# Nanobody mutations against a bacterial GIY-YIG domain protein

An arginine stands on a helix at one side of the target site, offering a positive charge and hydrogen-bond donors. A tyrosine, a histidine and a valine follow it, with a strand and loops alongside. The target is a bacterial GIY-YIG domain-containing protein, possibly just one domain of it, and the binder is a nanobody.

Target sequence: MTWYFYVVQTVKGALYAGITTNVRRRYHEHVTGSRKAAKFLRANPPSKLVFKCRIGSRSLALKVEYRFKRLPKRSKEAIIRTGVLHFDRKSGEIQQ

Starting nanobody: QVQLVESGGGLVQAGGSLRLSCAASGFTPDVYIMHWYRQAPGKEREWVAAIISVNGRTHYADSVKGRFTISRDNAKNTVYLQMNSLKPEDTAVYYCNVNFVDESNEHIDYWGQGTQVTVSA

Computed backbone of the complex, before any changes:
């Protein structure tokens, strides 16, 4: 089962990062504001999906998510703008 | 293939009104978000308003709240932006944008060509 990393931008411009095995299903859950939607996105409506990439294992996807959330906003925006996420496949450390 | 065609732009005096249209084709009705963005000369593109397909919920940027109304006609597959009490600072190219994830799990992010709105003092 392949895990994906994704980023949603809210209408106010905030970024929400997550992981899932099915980006379409998870995105729809967030957009509709269902009980399955993240609490943050129920309070801060999503505007669009701005990034996704295939990671692999759940463990690696969780590491990548954790590291991304700790990046400076400028670095997060660069990844989104370029569409490129480089990470160490053992540690999940995000490069550059 | 997704297509978005904006219309309704023009020149209007401050305090006036315009209605923009965005005719959409090439995708089936599903869970999606339609947006209006605008870009003034020398500035970054900014978000204006959004409408969510499944529940009709709307959202607005603070700068236009109370003056602009986004709406959707499902029968015509068309989204509108009613702009009232226009100000010179509303002068920009207005873009329609649709965002969704399709049945093949592909992220679709389509933009129209834009329509010019000019508000004279």
């Amino acid at each position: 089962m392949t895990w994906y990393f994704y980023v949603v931008q809210t209408v106010k411009g905030a970024l929400y990062a997550g992981i899932t095995t099915n980006v379409r299903r998870r995105y729809h859950e967030h957009v509709t504001g269902s009980r399955k939607a993240a609490k943050f996105l129920r309070a801060n409506p999503p505007s669009k999906l701005v990034f996704k990439c295939r990671i692999g294992s759940r463990s690696l996807a969780l590491k990548v998510e954790y590291r991304f959330k700790r990046l400076p906003k400028r670095s997060k925006e660069a990844i989104i703008r370029t569409g490129v996420l480089h990470f160490d496949r053992k540690s999940g450390e995000i490069q550059q | 293939q997704v297509q978005l065609v904006e219309s309704g732009g023009g020149l209007v005096q401050a305090g006036g009104s315009l209605r923009l249209s965005c005719a959409a084709s090439g995708f089936t009705p599903d869970v999606y978000i339609m947006h209006w963005y605008r870009q003034a000369p020398g500035k970054e593109r900014e978000w204006v308003a959004a409408i969510i397909s499944v529940n009709g919920r709307t959202h607005y940027a603070d700068s236009v709240k109370g003056r602009f109304t986004i709406s959707r006609d499902n029968a015509k597959n068309t989204v509108y932006l009613q702009m009232n009490s226009l100000k010179p600072e509303d002068t920009a190219v207005y873009y329609c944008n649709v965002n969704f994830v399709d049945e093949s799990n592909e992220h679709i992010d389509y933009w129209g060509q834009g329509t010019q709105v000019t508000v004279s003092a």

All structures and effects on binding come from computation, with nothing measured by experiment. Numbering runs sequentially along each chain, not by an antibody scheme. Every mutation is made in the binder, on the baseline, meaning the best design so far.

## Trial 1

The binder is changed by histidine 59 to glutamate, with no net effect on predicted binding. In CDR2, His59 packs against target Val11 and Pro45. Glutamate keeps only Pro45, which binder Arg57 now also touches, perhaps compensating. The baseline stands.

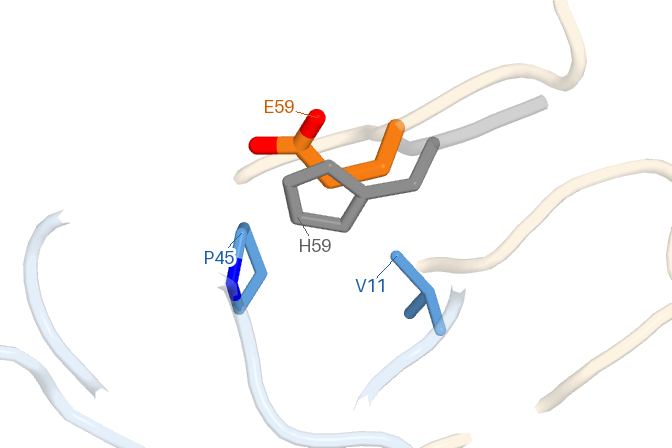
Histidine 59 to glutamate near target Val11 and Pro45, with the old side chain gray, the new one orange and target residues blue. Each close-up shows one of several predicted models, with close polar atoms joined by dashes; only those that persist from model to model count as bonds in the text.

## Trial 2

With asparagine 99 to tryptophan, predicted affinity falls sharply. This CDR3 asparagine hydrogen-bonds to target Tyr27 and the Leu49 backbone and packs against Lys48. The variant yields no reliable pose, suggesting that an indole is too large for the space between helix and strand. Asn99 stays.

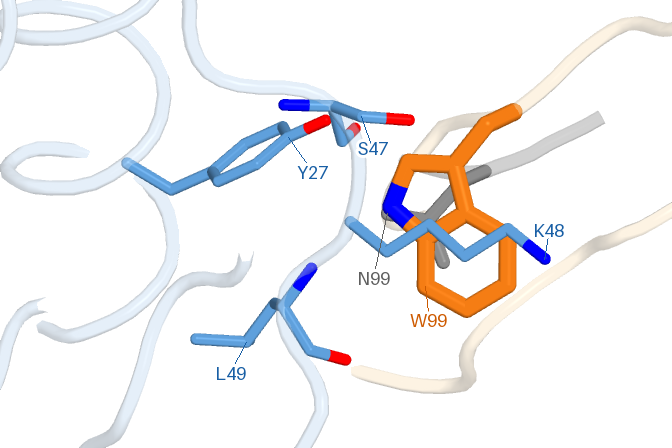
Asparagine 99 to tryptophan, with target Tyr27, Ser47, Lys48 and Leu49.

## Trial 3

For modelled binding, asparagine 97 to leucine with glutamate 103 to aspartate is inconsequential. In CDR3, Asn97 grazes target Lys48, while leucine makes no lasting contact. Asp103 forms a salt bridge with target Arg24, which glutamate only brushes, and binder Glu106 pairs with target Lys52. The new charge pairs bring no overall gain, and neither mutation is kept.

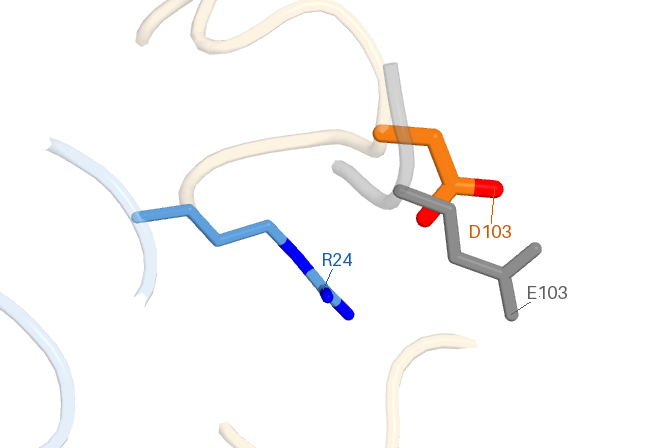
Glutamate 103 to aspartate beside target Arg24.

## Trial 4

The binder takes proline 29 to serine and glutamate 103 to arginine, and predicted binding improves. In CDR1, Ser29 hydrogen-bonds to target Arg24, where proline has no stable contact. Arg103 brings a like charge near that same arginine, normally a liability. The serine offers the easier explanation, but neither mutation is tested alone. Both enter the baseline.

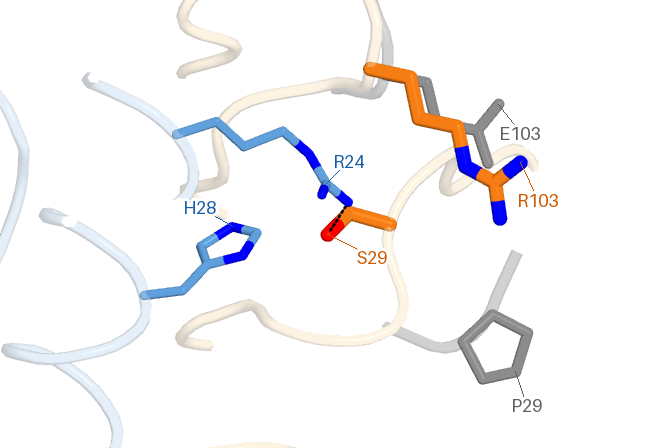
Proline 29 to serine and glutamate 103 to arginine near target Arg24 and His28, with the old binder laid onto the new pose.

## Trial 5

With valine 31 to alanine, computed affinity drops below the baseline. Either CDR1 side chain packs against target His28, but with alanine, binder Ser29 and Asn105 lose their hydrogen bonds to target Arg24. Valine's extra bulk may steady the binder against the helix, and it is retained.

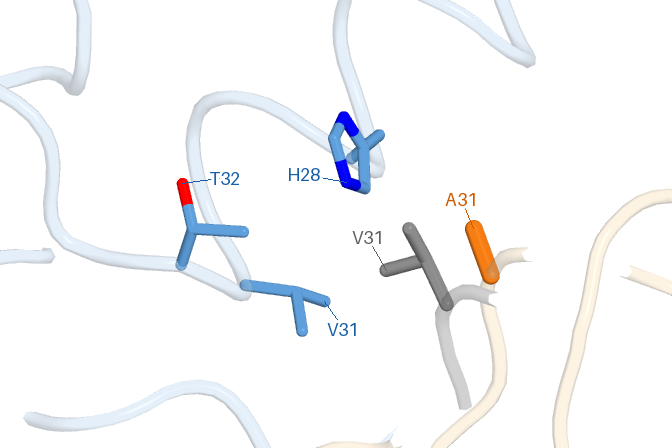
Binder valine 31 to alanine, with target His28, Val31 and Thr32.

## Trial 6

For predicted binding, histidine 107 to asparagine is beneficial. Both CDR3 residues pack against target Leu49 and hydrogen-bond to its backbone. With asparagine, binder Asn99 also bonds to that backbone and Asp109 packs against target Lys48, although Ser29 lets go of target Arg24. The smaller amide may let the loop settle along the strand. Asn107 joins the baseline.

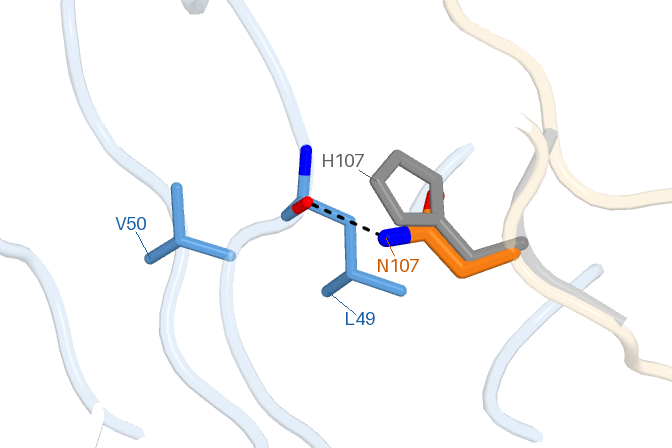
Histidine 107 to asparagine beside target Leu49 and Val50.

## Trial 7

The binder is changed by aspartate 30 to glutamine and asparagine 107 to tryptophan, which impairs modelled binding. Asp30 in CDR1 only skims target Arg24, and glutamine makes no steady contact. Trp107 spreads over target Lys48, Leu49 and Val50 but loses the backbone hydrogen bond. Either mutation could be responsible, and both are dropped.

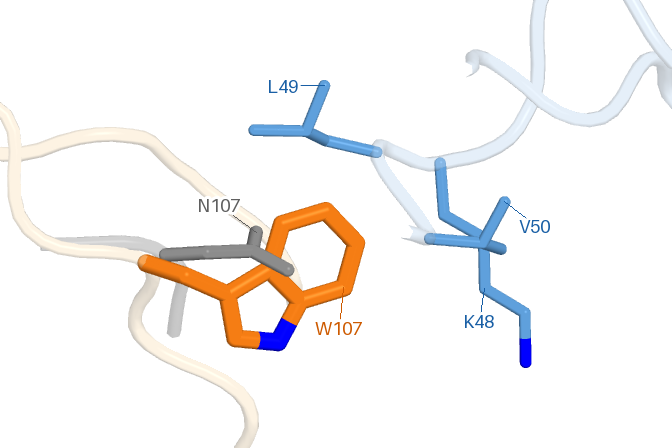
Asparagine 107 to tryptophan against target Lys48, Leu49 and Val50.

## Trial 8

With arginine 57 to leucine, predicted affinity matches the baseline. This CDR2 arginine lightly touches target Thr32 and Gly33, and leucine holds no contact, so little appears to be at stake in this pose. Arg57 remains.

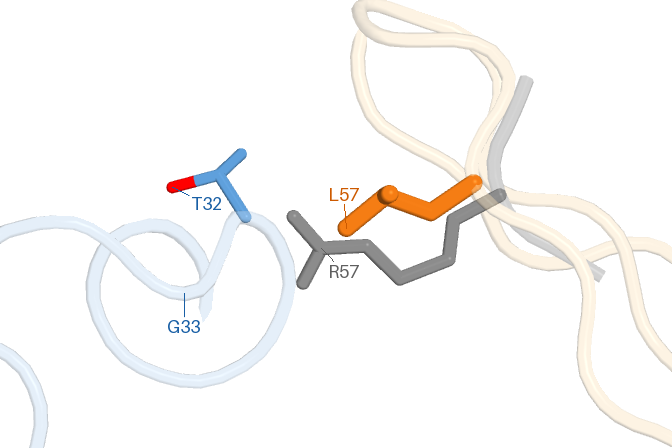
Arginine 57 to leucine near target Thr32 and Gly33.

## Trial 9

For computed binding, histidine 35 to threonine with asparagine 105 to isoleucine is very harmful. His35 in CDR1 packs against target Ser47 and hydrogen-bonds to its backbone, contacts the shorter threonine lacks. In CDR3, Ile105 trades hydrogen bonds with target Arg24 and Lys52 for packing along Leu49 to Lys52. Binder Asn99 and Val101 also lose hydrogen bonds. Added packing seems a poor substitute, though the mutations cannot be judged separately. Neither is kept.

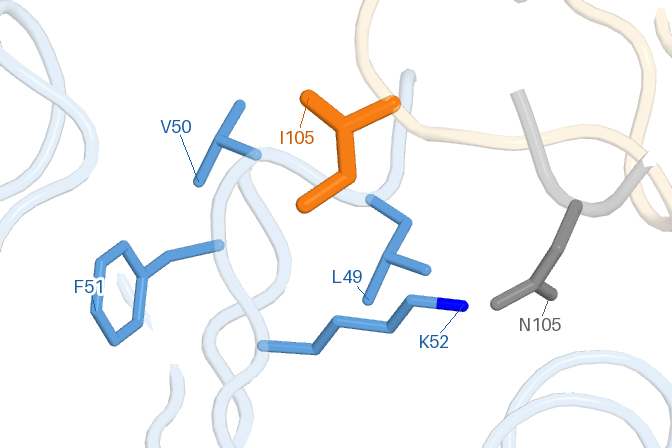
Asparagine 105 to isoleucine along target Leu49, Val50, Phe51 and Lys52, with the old binder laid onto the new pose.

## Trial 10

The binder takes isoleucine 52 to valine, and predicted binding is essentially unchanged. In CDR2, valine packs against target Val31, which isoleucine only grazes, and binder Ile33 gains contact with target Pro46. These additions make no evident difference, so the baseline holds.

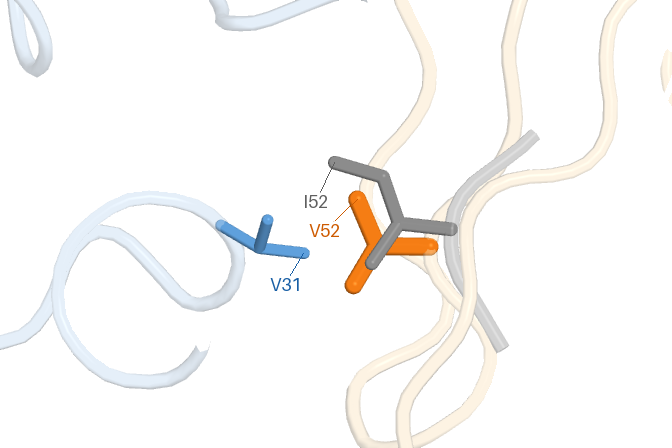
Isoleucine 52 to valine beside target Val31.

## Trial 11

With isoleucine 52 to leucine, modelled affinity is level with the baseline. Leucine also packs against target Val31, and the backbone of binder Asn99 gains a hydrogen bond to target Tyr27. This hydrophobic spot appears to accept several aliphatic shapes. Ile52 stays.

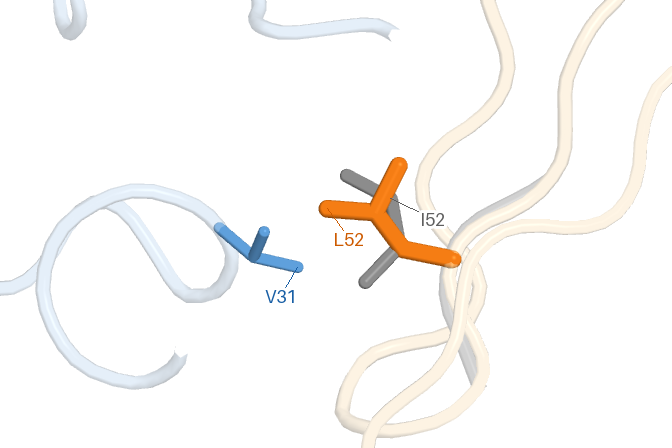
Isoleucine 52 to leucine beside target Val31.

## Trial 12

For predicted binding, asparagine 107 to tyrosine is harmful. Tyrosine preserves the packing and backbone hydrogen bond at target Leu49. Binder Ser29 regains target Arg24, while Asp109 loses its packing against target Lys48. As with histidine, a ring here may keep CDR3 from lying snugly on the strand. Asn107 is retained.

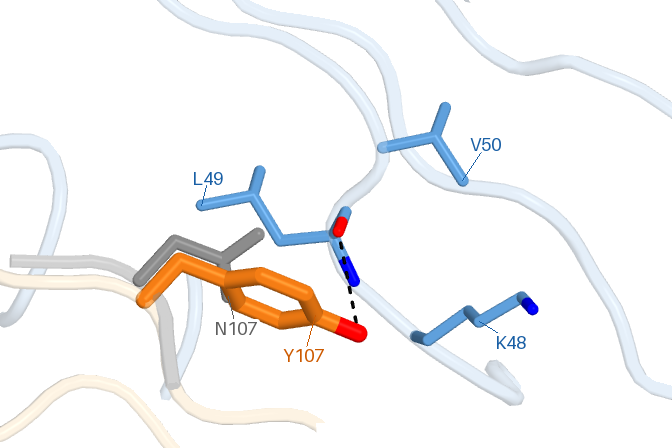
Asparagine 107 to tyrosine, with target Lys48, Leu49 and Val50.

## Trial 13

The binder is changed by asparagine 105 to glycine, and computed binding is enhanced. Glycine gives up hydrogen bonds with target Arg24 and Lys52, keeping only a faint touch on the lysine. Binder Ser29 now bonds to target Arg24 and Arg57 to the target Gly33 backbone. Binder His35 switches from the backbone of target Ser47 to that of Pro46, and Asn99 releases target Leu49. Glycine's flexibility may allow a better overall seating. Gly105 enters the baseline.

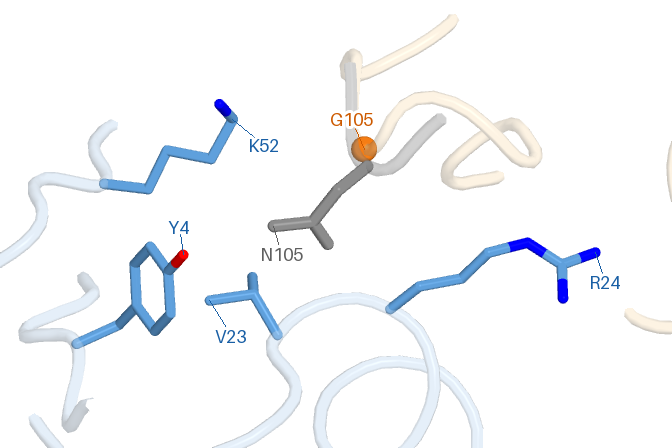
Asparagine 105 to glycine, with target Tyr4, Val23, Arg24 and Lys52.

## Trial 14

With tyrosine 32 to tryptophan, predicted affinity decreases. The CDR1 tyrosine just reaches target Val31, and tryptophan has no stable target contact. Binder His35 reverts to target Ser47, and Arg57 loses its bond to target Gly33, so the larger ring may disturb the seating indirectly. Tyr32 stays.

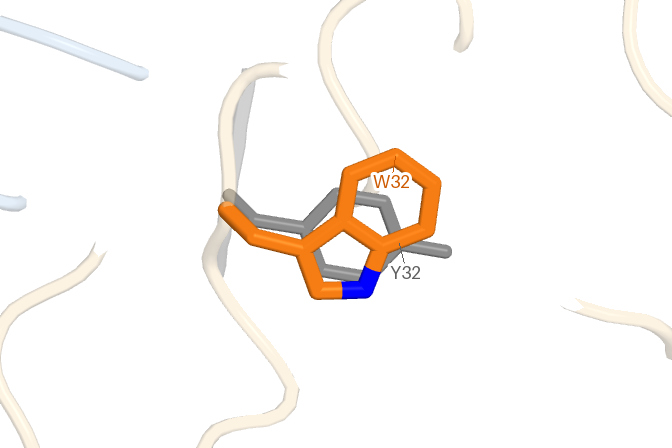
Tyrosine 32 to tryptophan, with no target residue close enough to be drawn.

## Trial 15

For modelled binding, valine 31 to isoleucine with tyrosine 32 to tryptophan is detrimental. Ile31 packs against target His28 as valine does, and Trp32 again finds no partner. Binder His35 shifts back to target Ser47, and Val101 loses target Leu49. Tryptophan alone already costs predicted affinity, and isoleucine does not rescue it. Both are discarded.

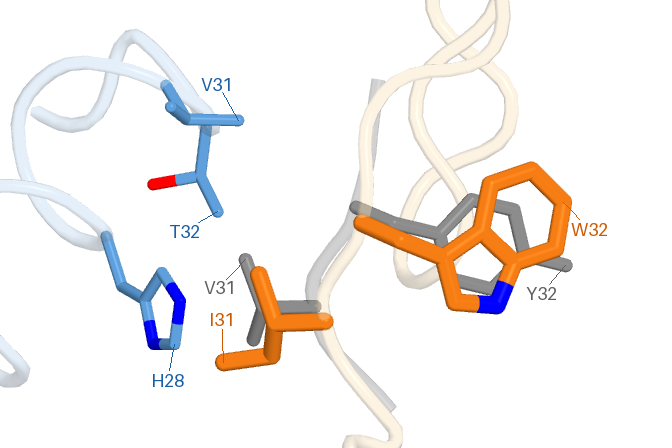
Binder valine 31 to isoleucine and tyrosine 32 to tryptophan, with target His28, Val31 and Thr32.

## Trial 16

The binder takes valine 54 to isoleucine, with no net effect on predicted binding. Both CDR2 side chains pack against target Thr32, and the added carbon finds no new partner. The baseline is unchanged.

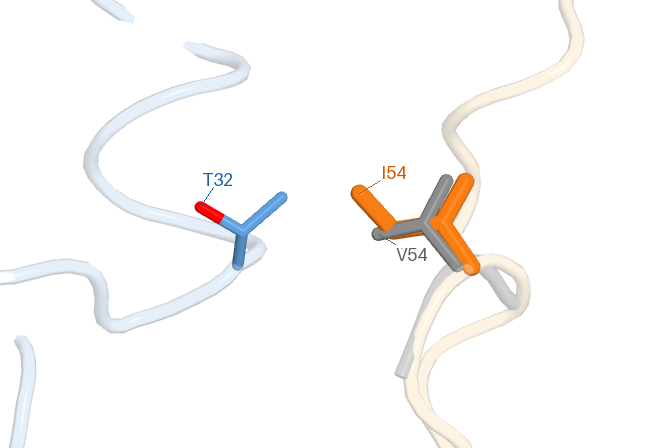
Valine 54 to isoleucine beside target Thr32.

## Trial 17

With asparagine 99 to serine, computed affinity falls far below the baseline. Serine still packs against target Lys48 and bonds to the Ser47 backbone, but the hydrogen bond and packing with Tyr27 vanish. Binder His35, Val54 and Val101 lose contacts too. With serine apparently too short and tryptophan too large, this position seems to need asparagine's reach and polarity. Asn99 remains.

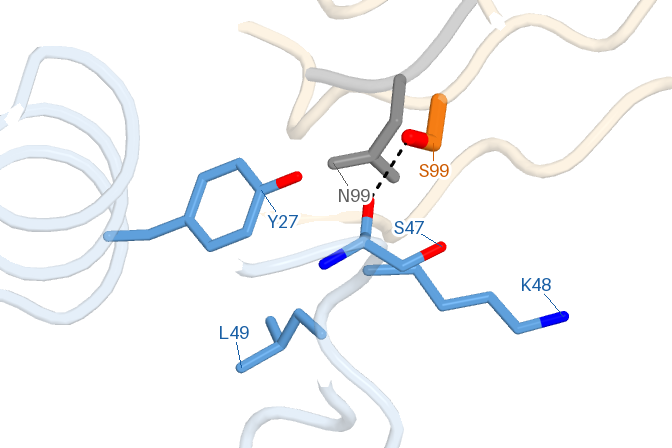
Asparagine 99 to serine, with target Tyr27, Ser47, Lys48 and Leu49.

## Trial 18

For predicted binding, isoleucine 52 to valine with asparagine 107 to tryptophan is severely harmful. Val52 maintains the packing against target Val31. Trp107 keeps the backbone bond to target Leu49 and extends over Val50 and Phe51. Binder Asn99 stops packing against target Tyr27 and Arg57 releases target Gly33, while Asp62 gains a salt bridge with target Lys12. Valine was neutral on an earlier baseline, so tryptophan's bulk is the likelier cause. Neither is carried forward.

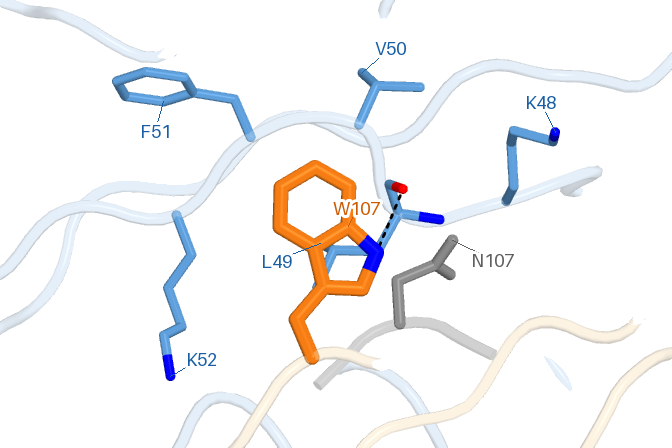
Asparagine 107 to tryptophan along target Lys48, Leu49, Val50, Phe51 and Lys52.

## Trial 19

The binder is changed by isoleucine 52 to valine and aspartate 109 to threonine, and modelled binding improves. Val52 packs against target Val31 as before. In CDR3, Thr109 gives up aspartate's salt bridge and packing with target Lys48, leaving a glancing touch. These contacts do not explain the gain, and neither mutation is isolated on this baseline. Both are kept.

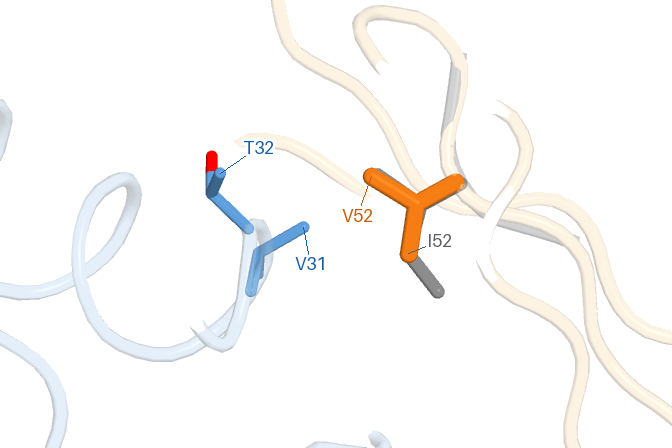
Isoleucine 52 to valine, with target Val31 and Thr32.

## The resulting design

The best design comes from trial 19 and carries Ser29, Val52, Arg103, Gly105, Asn107 and Thr109. It is predicted to bind far better than the starting nanobody, with a confidently modelled interface.

Final nanobody: QVQLVESGGGLVQAGGSLRLSCAASGFTSDVYIMHWYRQAPGKEREWVAAIVSVNGRTHYADSVKGRFTISRDNAKNTVYLQMNSLKPEDTAVYYCNVNFVDRSGENITYWGQGTQVTVSA

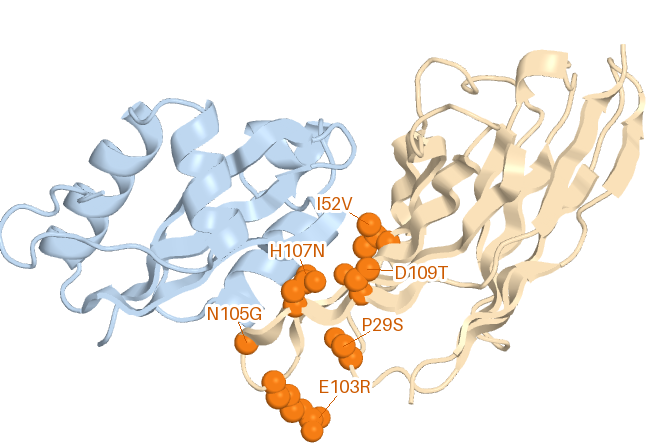
The whole final complex, with the target pale blue, the binder pale orange and side chains that differ from the start as orange spheres.

## What this target wants

The predictions favor a CDR3 that spans the target's helix and strand. Binder position 99 is the most sensitive to single mutations, preferring asparagine to reach target Tyr27. Asn107 suits the backbone of target Leu49, and flexible glycine is favored at 105. The backbones of binder Val101 and Asp102 hydrogen-bond to target Arg24, as does Ser29.

Around this core, the models favor medium aliphatic side chains: binder Val31 against target His28, valine, isoleucine or leucine at 52 against target Val31, and valine or isoleucine at 54 against target Thr32. Binder His35 supplies a hydrogen bond to the target backbone, while positions 57 and 59 tolerate the substitutions tried.

The predictions argue against aromatic rings at binder position 107, tryptophan at 32 or 99, and shrinking 31 or 99. Extra salt bridges or broader packing do not reliably raise predicted affinity on this target.